Biochemist: The target is a peptidase from an unclassified Pseudomonas: MPFTQLNQELRHDLKQAADLLNWCGVDLSKLSVRLSEAGREEDAQEALRIAQALQETEDKLTEYADEVRVGRIVRGKAE

The starting nanobody, numbered sequentially along its chain, is: QVQLVESGGGLVQAGGSLRLSCTASGRTSGIILMAWFRQAPGKEREFLATVLWKKGYTYYMDSVKGRFTISRDKGKNTVYLQMDSLKPEDTAVYYCTAFVFDGKVYRYWGQGTQVTVSS

Backbone model:
Amino acid sequence: MPFTQLNQELRHDLKQAADLLNWCGVDLSKLSVRLSEAGREEDAQEALRIAQALQETEDKLTEYADEVRVGRIVRGKAE
Amino acid sequence: QVQLVESGGGLVQAGGSLRLSCTASGRTSGIILMAWFRQAPGKEREFLATVLWKKGYTYYMDSVKGRFTISRDKGKNTVYLQMDSLKPEDTAVYYCTAFVFDGKVYRYWGQGTQVTVSS
């Protein structure tokens, strides 16, 4: 397989994973508001902590996808 | 270690508009979301709207959709509530709140600003 095709696949996979983490984090944040309104304050705080961790991972994957795009990360061939 | 200060309340006639502001100060780098609540005399505190701080997604109670708009300015650490088509029923103390991450998630409240809507 050509080197460019492997890198394009890697970048695509990283961007799809980041997008999933984004929407999971948004949904958890919305859930935390409903939990807090129901008097479940500690559960709301836990959901927000998890959502924060998802956003941090999303940011890393987005950064890696950019590094693949510019050639600082490359997917090598196995021997 | 976050302080929230509301402003922009006051007296307005029915059908009028007000814009509330709430500015966060202190250890604000971890703001996760900010929200507006209100409490009318003799009633329970009522959630109105929230904005997720990093990406700006919003969520509203049905009772205020279309009349109230929440927004934020990250550079000023400020959340806004634009209130249009005000009714006497909107008379309340309006509170700003935030969830902030600083090792764990903390909730902070402002002291509130009075909104009075006359007929």

Structural biologist: All structures and binding effects here are computed, not measured.

Biochemist: What do the binder edits I32L and Y57W do?

Structural biologist: Computed binding drops sharply. Ile32 in CDR1 lies against target Leu48, and Tyr57 in CDR2 against target Trp23 and Val26. The variant cannot be placed reliably, so the cause is unclear. The starting design remains our template.

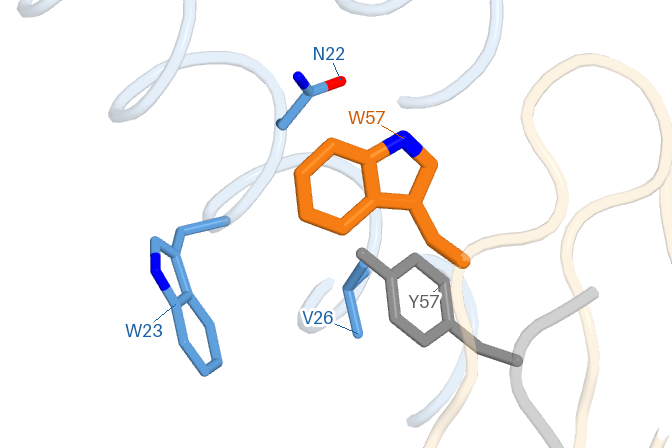
Y57W beside target Asn22, Trp23 and Val26, with the old side chain gray, the new orange and target residues blue. The close-ups each come from a single predicted structure, whose polar contacts are dashed; the text goes by what most predictions agree on, which may be fewer bonds.

Biochemist: And K54R with F99Y?

Structural biologist: This variant is predicted to bind more tightly and becomes the template. Arg54 in CDR2 keeps lysine's salt bridge to target Asp59 and adds Glu58. In CDR3, Tyr99's new hydroxyl hydrogen-bonds to target Ser36 and Glu41. Either gain may outweigh binder Val105's lost backbone hydrogen bond to target Gln45.

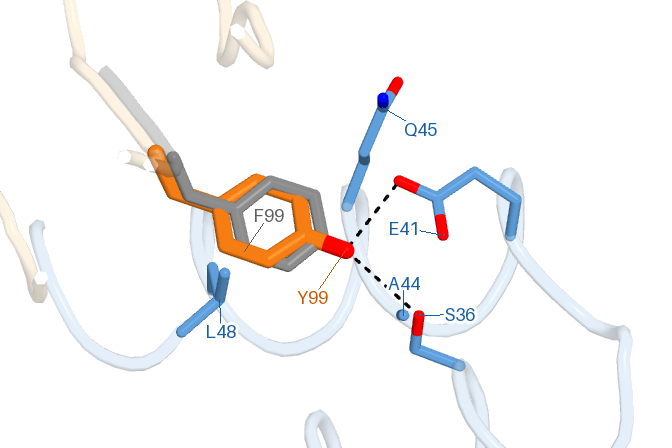
F99Y beside target Ser36 and Glu41.

Biochemist: What about Y99F with R107G?

Structural biologist: It comes out far behind in the prediction, with no dependable pose. Binder Tyr99 and Arg107 both bond to target Ser36 and Glu41, so removing both polar groups plausibly leaves that patch unpartnered.

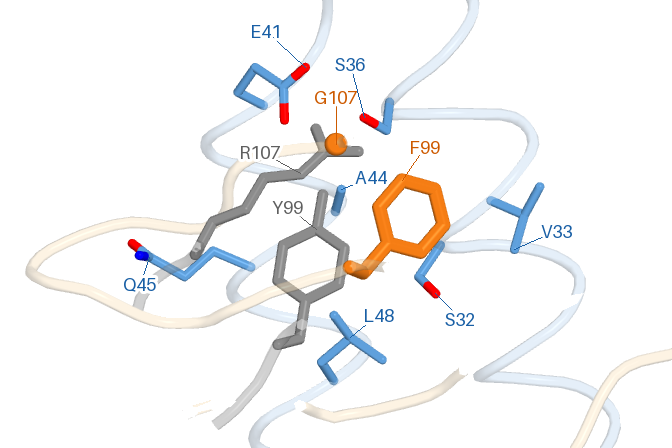
Y99F and R107G near target Ser36 and Glu41.

Biochemist: L33D and Y57D?

Structural biologist: They are expected to hurt badly. Binder Leu33 packs against target Leu48, and binder Tyr57 against target Trp23 and Val26. The aspartates only graze these nonpolar surfaces, probably being too short and too costly to strip of water.

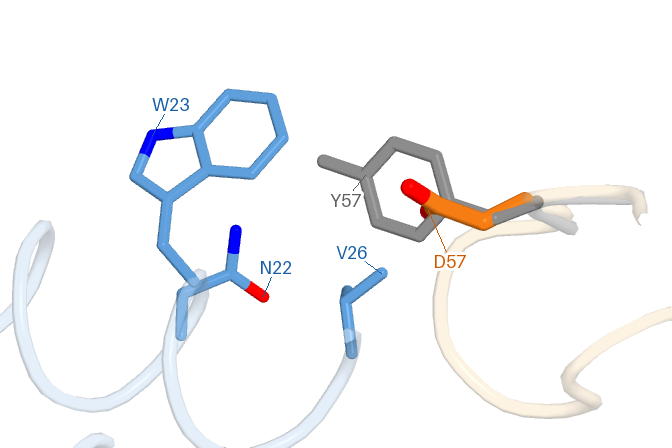
Y57D beside target Trp23 and Val26.

Biochemist: How does L33F with R54H fare?

Structural biologist: It is much less likely to bind, by the model, and its placement is uncertain. Phenylalanine may crowd target Leu48, while short, mostly neutral histidine would struggle to replace arginine's salt bridges.

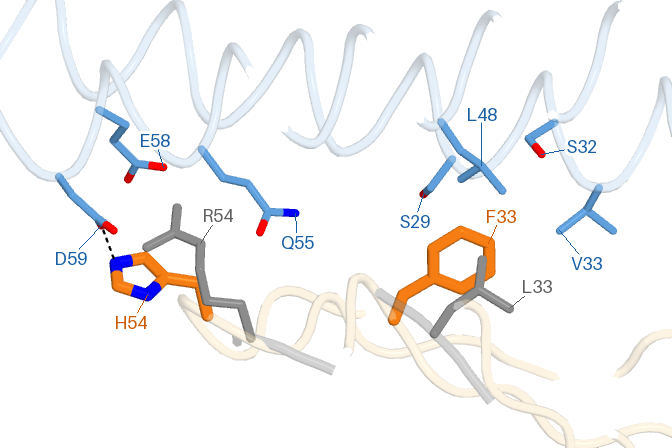
R54H and L33F near target Leu48, Glu58 and Asp59.

Biochemist: R54K with Y99I?

Structural biologist: Computed binding falls steeply, leaving no trustworthy pose. Lysine retains the positive charge, whereas isoleucine loses the ring and hydroxyl facing target Ser36, Glu41 and Leu48. That makes Y99I the likelier cause, though it isn't isolated.

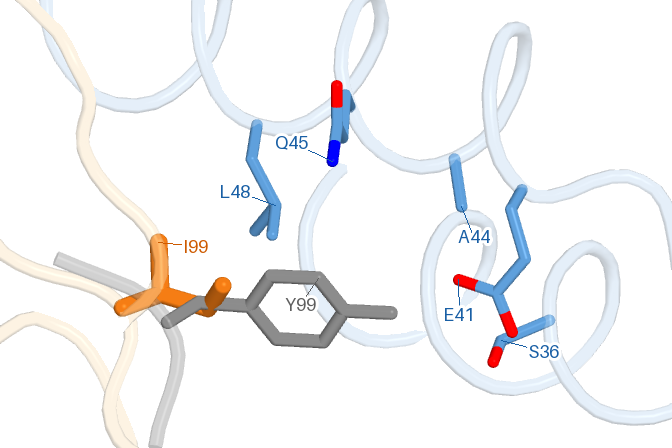
Y99I beside target Ser36, Glu41 and Leu48.

Biochemist: K55R with Y59A?

Structural biologist: The prediction is for far weaker binding. In CDR2, Lys55 bonds to target Asn22 and Glu58, and Tyr59 covers target Val33. Arginine may fit differently and alanine would cover less, but no reliable structure settles it.

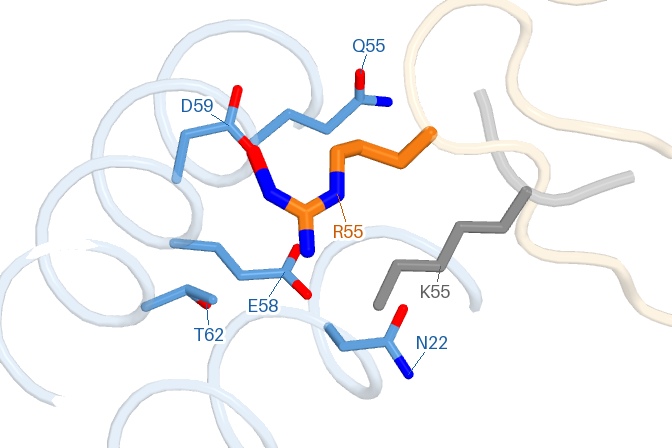
K55R beside target Asn22 and Glu58.

Biochemist: What if R54K comes with F101L?

Structural biologist: Computed binding is about unchanged, and the template stays. Lys54 loses target Glu58 but keeps Asp59, suggesting the extra bridge is dispensable here. Binder position 101 only skims the target with either side chain, and binder Ile32 gains contact with target Gln52.

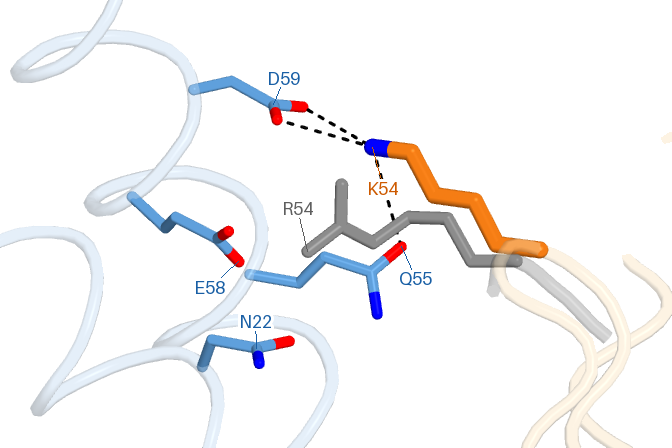
R54K beside target Glu58 and Asp59.

Biochemist: F101W and R107Y?

Structural biologist: The pair is expected to hurt. Trp101 rests more fully on target Arg49, but Tyr107 loses arginine's hydrogen bond to target Ser36 and salt bridge to Glu41. The added packing apparently doesn't compensate.

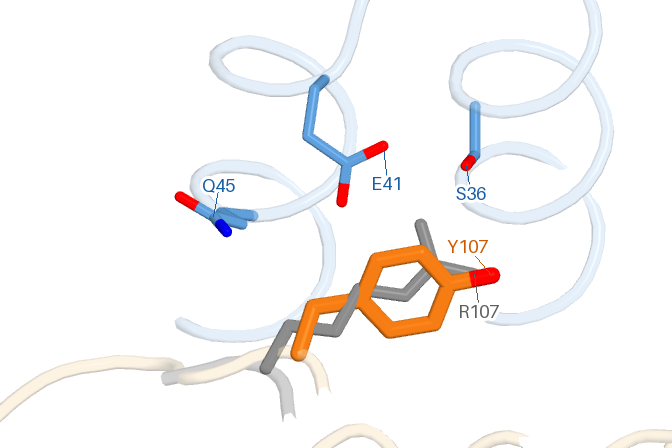
R107Y beside target Ser36 and Glu41.

Biochemist: L33A with K55S?

Structural biologist: Predicted binding is much weaker, with no settled pose. Both side chains shrink, so alanine probably gives up packing against target Leu48, and serine cannot form lysine's salt bridge to target Glu58.

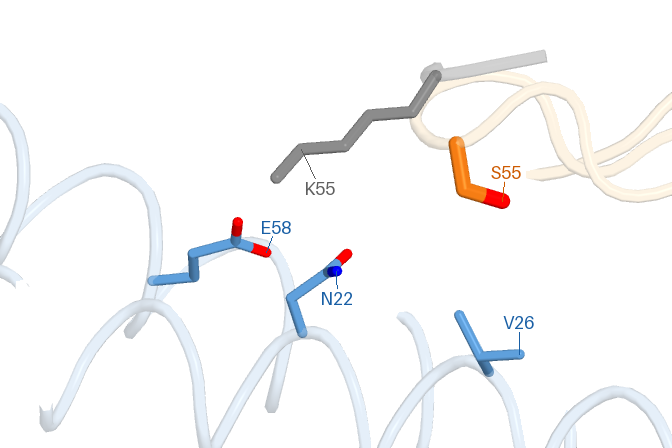
K55S beside target Asn22 and Glu58.

Biochemist: R54N with Y57M?

Structural biologist: Computed binding goes far down. Asn54 loses the bridges to target Glu58 and Asp59. Met57 still covers target Trp23 and Val26 but lacks tyrosine's hydrogen bond to Asn22, and binder Tyr59 shifts from target Val33 to Lys30. The lost polar bonds may explain the drop.

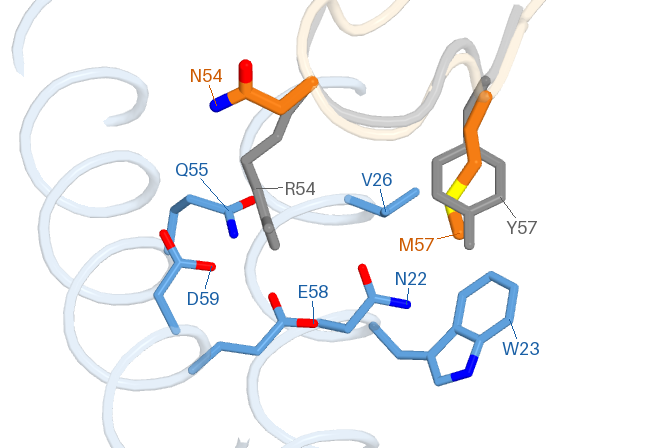
Y57M and R54N near target Asn22, Trp23, Glu58 and Asp59.

Biochemist: How about Y99W and V105I?

Structural biologist: That variant comes out behind in the prediction. Trp99 reaches target Ser32 and Ala44 but forfeits the hydrogen bonds to Ser36 and Glu41, while Ile105 loses valine's contact with target Gln45. Extra bulk seems to disturb CDR3's fit.

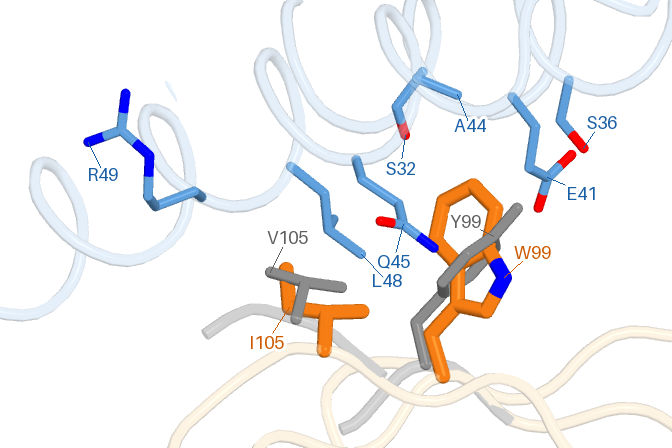
Y99W and V105I near target Ser36, Glu41 and Gln45.

Biochemist: K104D with R107T?

Structural biologist: Computed binding goes up, and both edits join the template. Lys104 has no steady partner, whereas Asp104 forms a salt bridge with target Arg49. Thr107 trades arginine's bonds to target Ser36 and Glu41 for a hydrogen bond to Gln45. Binder Leu33 and Thr50 also gain contact with target Val33, and binder Phe47 a backbone hydrogen bond with target Glu37. Charge matching is a plausible reason, but neither edit is tested alone.

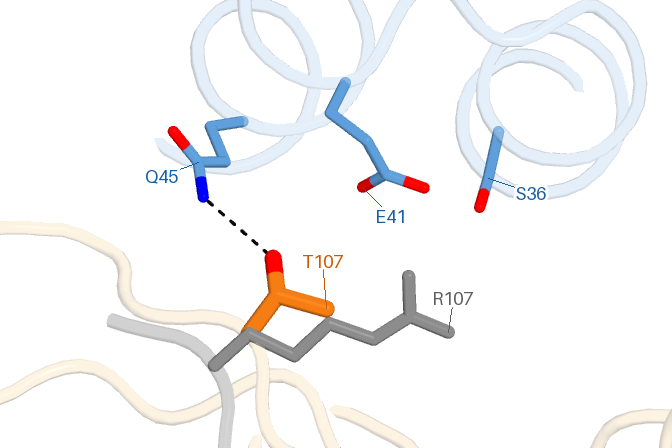
R107T beside target Ser36, Glu41 and Gln45.

Biochemist: L33R and L52I?

Structural biologist: By the model, binding is far less likely, and no convincing pose emerges. Arginine would put a charge against target Val33 and Leu48, while isoleucine's different branching may spoil Leu52's fit against target Val26 and Ser29.

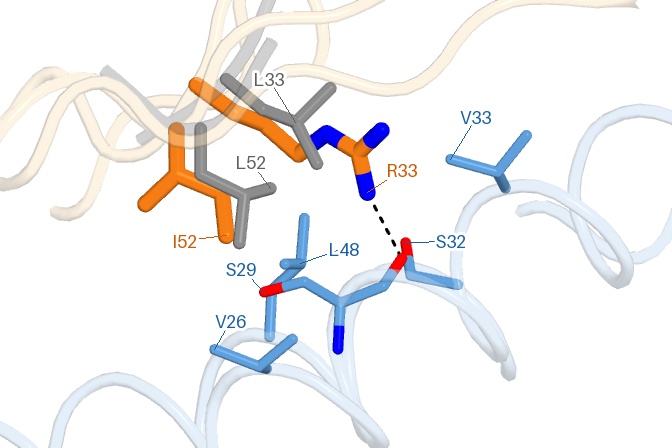
L33R and L52I near target Val26, Val33 and Leu48.

Biochemist: Y59L with Y99P?

Structural biologist: These are expected to hurt greatly. They remove one ring lying along target Lys30, Val33 and Arg34, and another against target Ala44, Gln45 and Leu48. Proline could also distort CDR3, though the complex is too uncertain to tell.

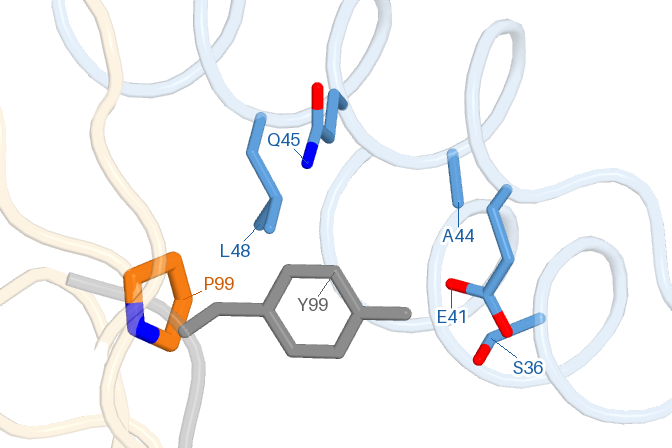
Y99P beside target Ala44, Gln45 and Leu48.

Biochemist: And Y59F with Y99F?

Structural biologist: Predicted binding holds roughly level, so the template is kept. Phe59 loses target Arg34, and Phe99 the hydrogen bonds to target Ser36 and Glu41, but their other packing persists. Here the rings seem to matter more than the hydroxyls.

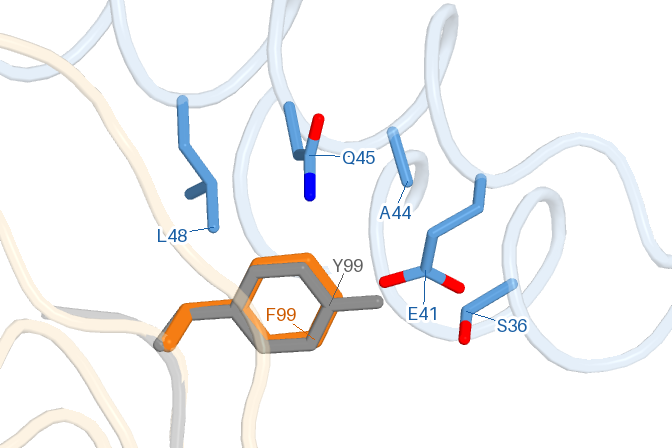
Y99F beside target Ser36, Glu41 and Leu48.

Biochemist: T50D with Y99F?

Structural biologist: This variant falls far behind in the prediction. Thr50 in CDR2 sits against target Val33; Asp50 hardly reaches it, and binder Tyr59 loses that contact too. Since Phe99 keeps its packing and is tolerated in the previous variant, a charge beside this nonpolar patch is the likelier problem.

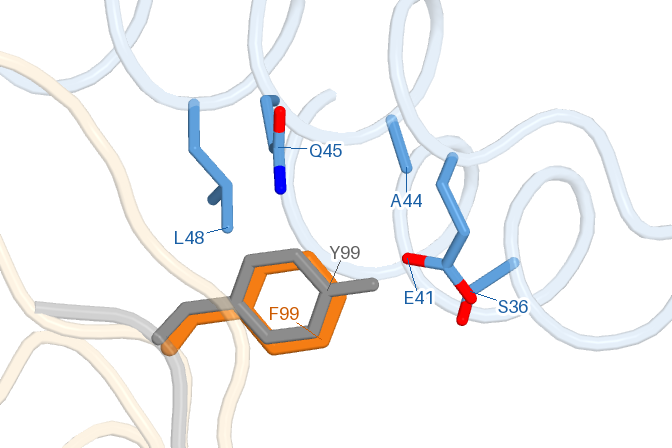
Y99F beside target Ala44, Gln45 and Leu48.

Biochemist: Which design is best overall?

Structural biologist: The template carrying K54R, F99Y, K104D and R107T, which has a confident modelled interface and is predicted to bind far more tightly than the start: QVQLVESGGGLVQAGGSLRLSCTASGRTSGIILMAWFRQAPGKEREFLATVLWRKGYTYYMDSVKGRFTISRDKGKNTVYLQMDSLKPEDTAVYYCTAYVFDGDVYTYWGQGTQVTVSS

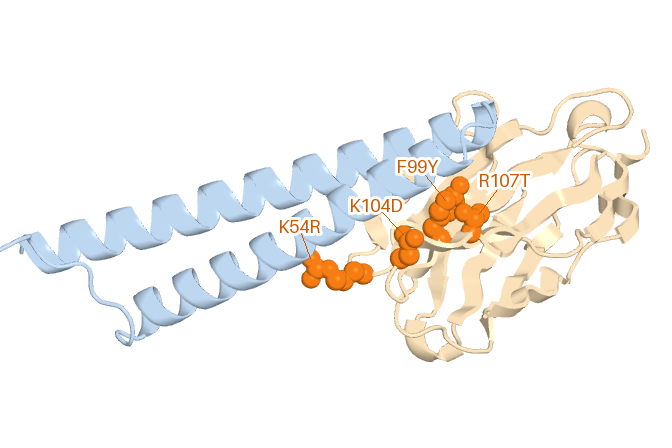
The final complex, with the target pale blue, the binder pale orange and the changed side chains as orange spheres.

Biochemist: So what does this target want from a binder?

Structural biologist: The predictions favor nonpolar packing along its helices, flanked by matching charges, though paired edits leave individual contributions uncertain. For packing, they favor binder Leu33 and Thr50 against target Val33, binder Leu52 and Tyr57 around target Val26, and tyrosine or phenylalanine at binder positions 59 and 99.

For charge, they favor arginine or lysine at binder position 54 and lysine at 55, facing target Glu58 and Asp59. Binder Asp104 with Thr107 suits target Arg49 and Gln45.

They disfavor variants that put charges at binder positions 33, 50 or 57, remove the positive charge at 54 or 55, or replace the rings at 59 or 99 with nonaromatic side chains. Bigger is no safer: every variant introducing tryptophan, at 57, 99 or 101, is predicted to bind more weakly.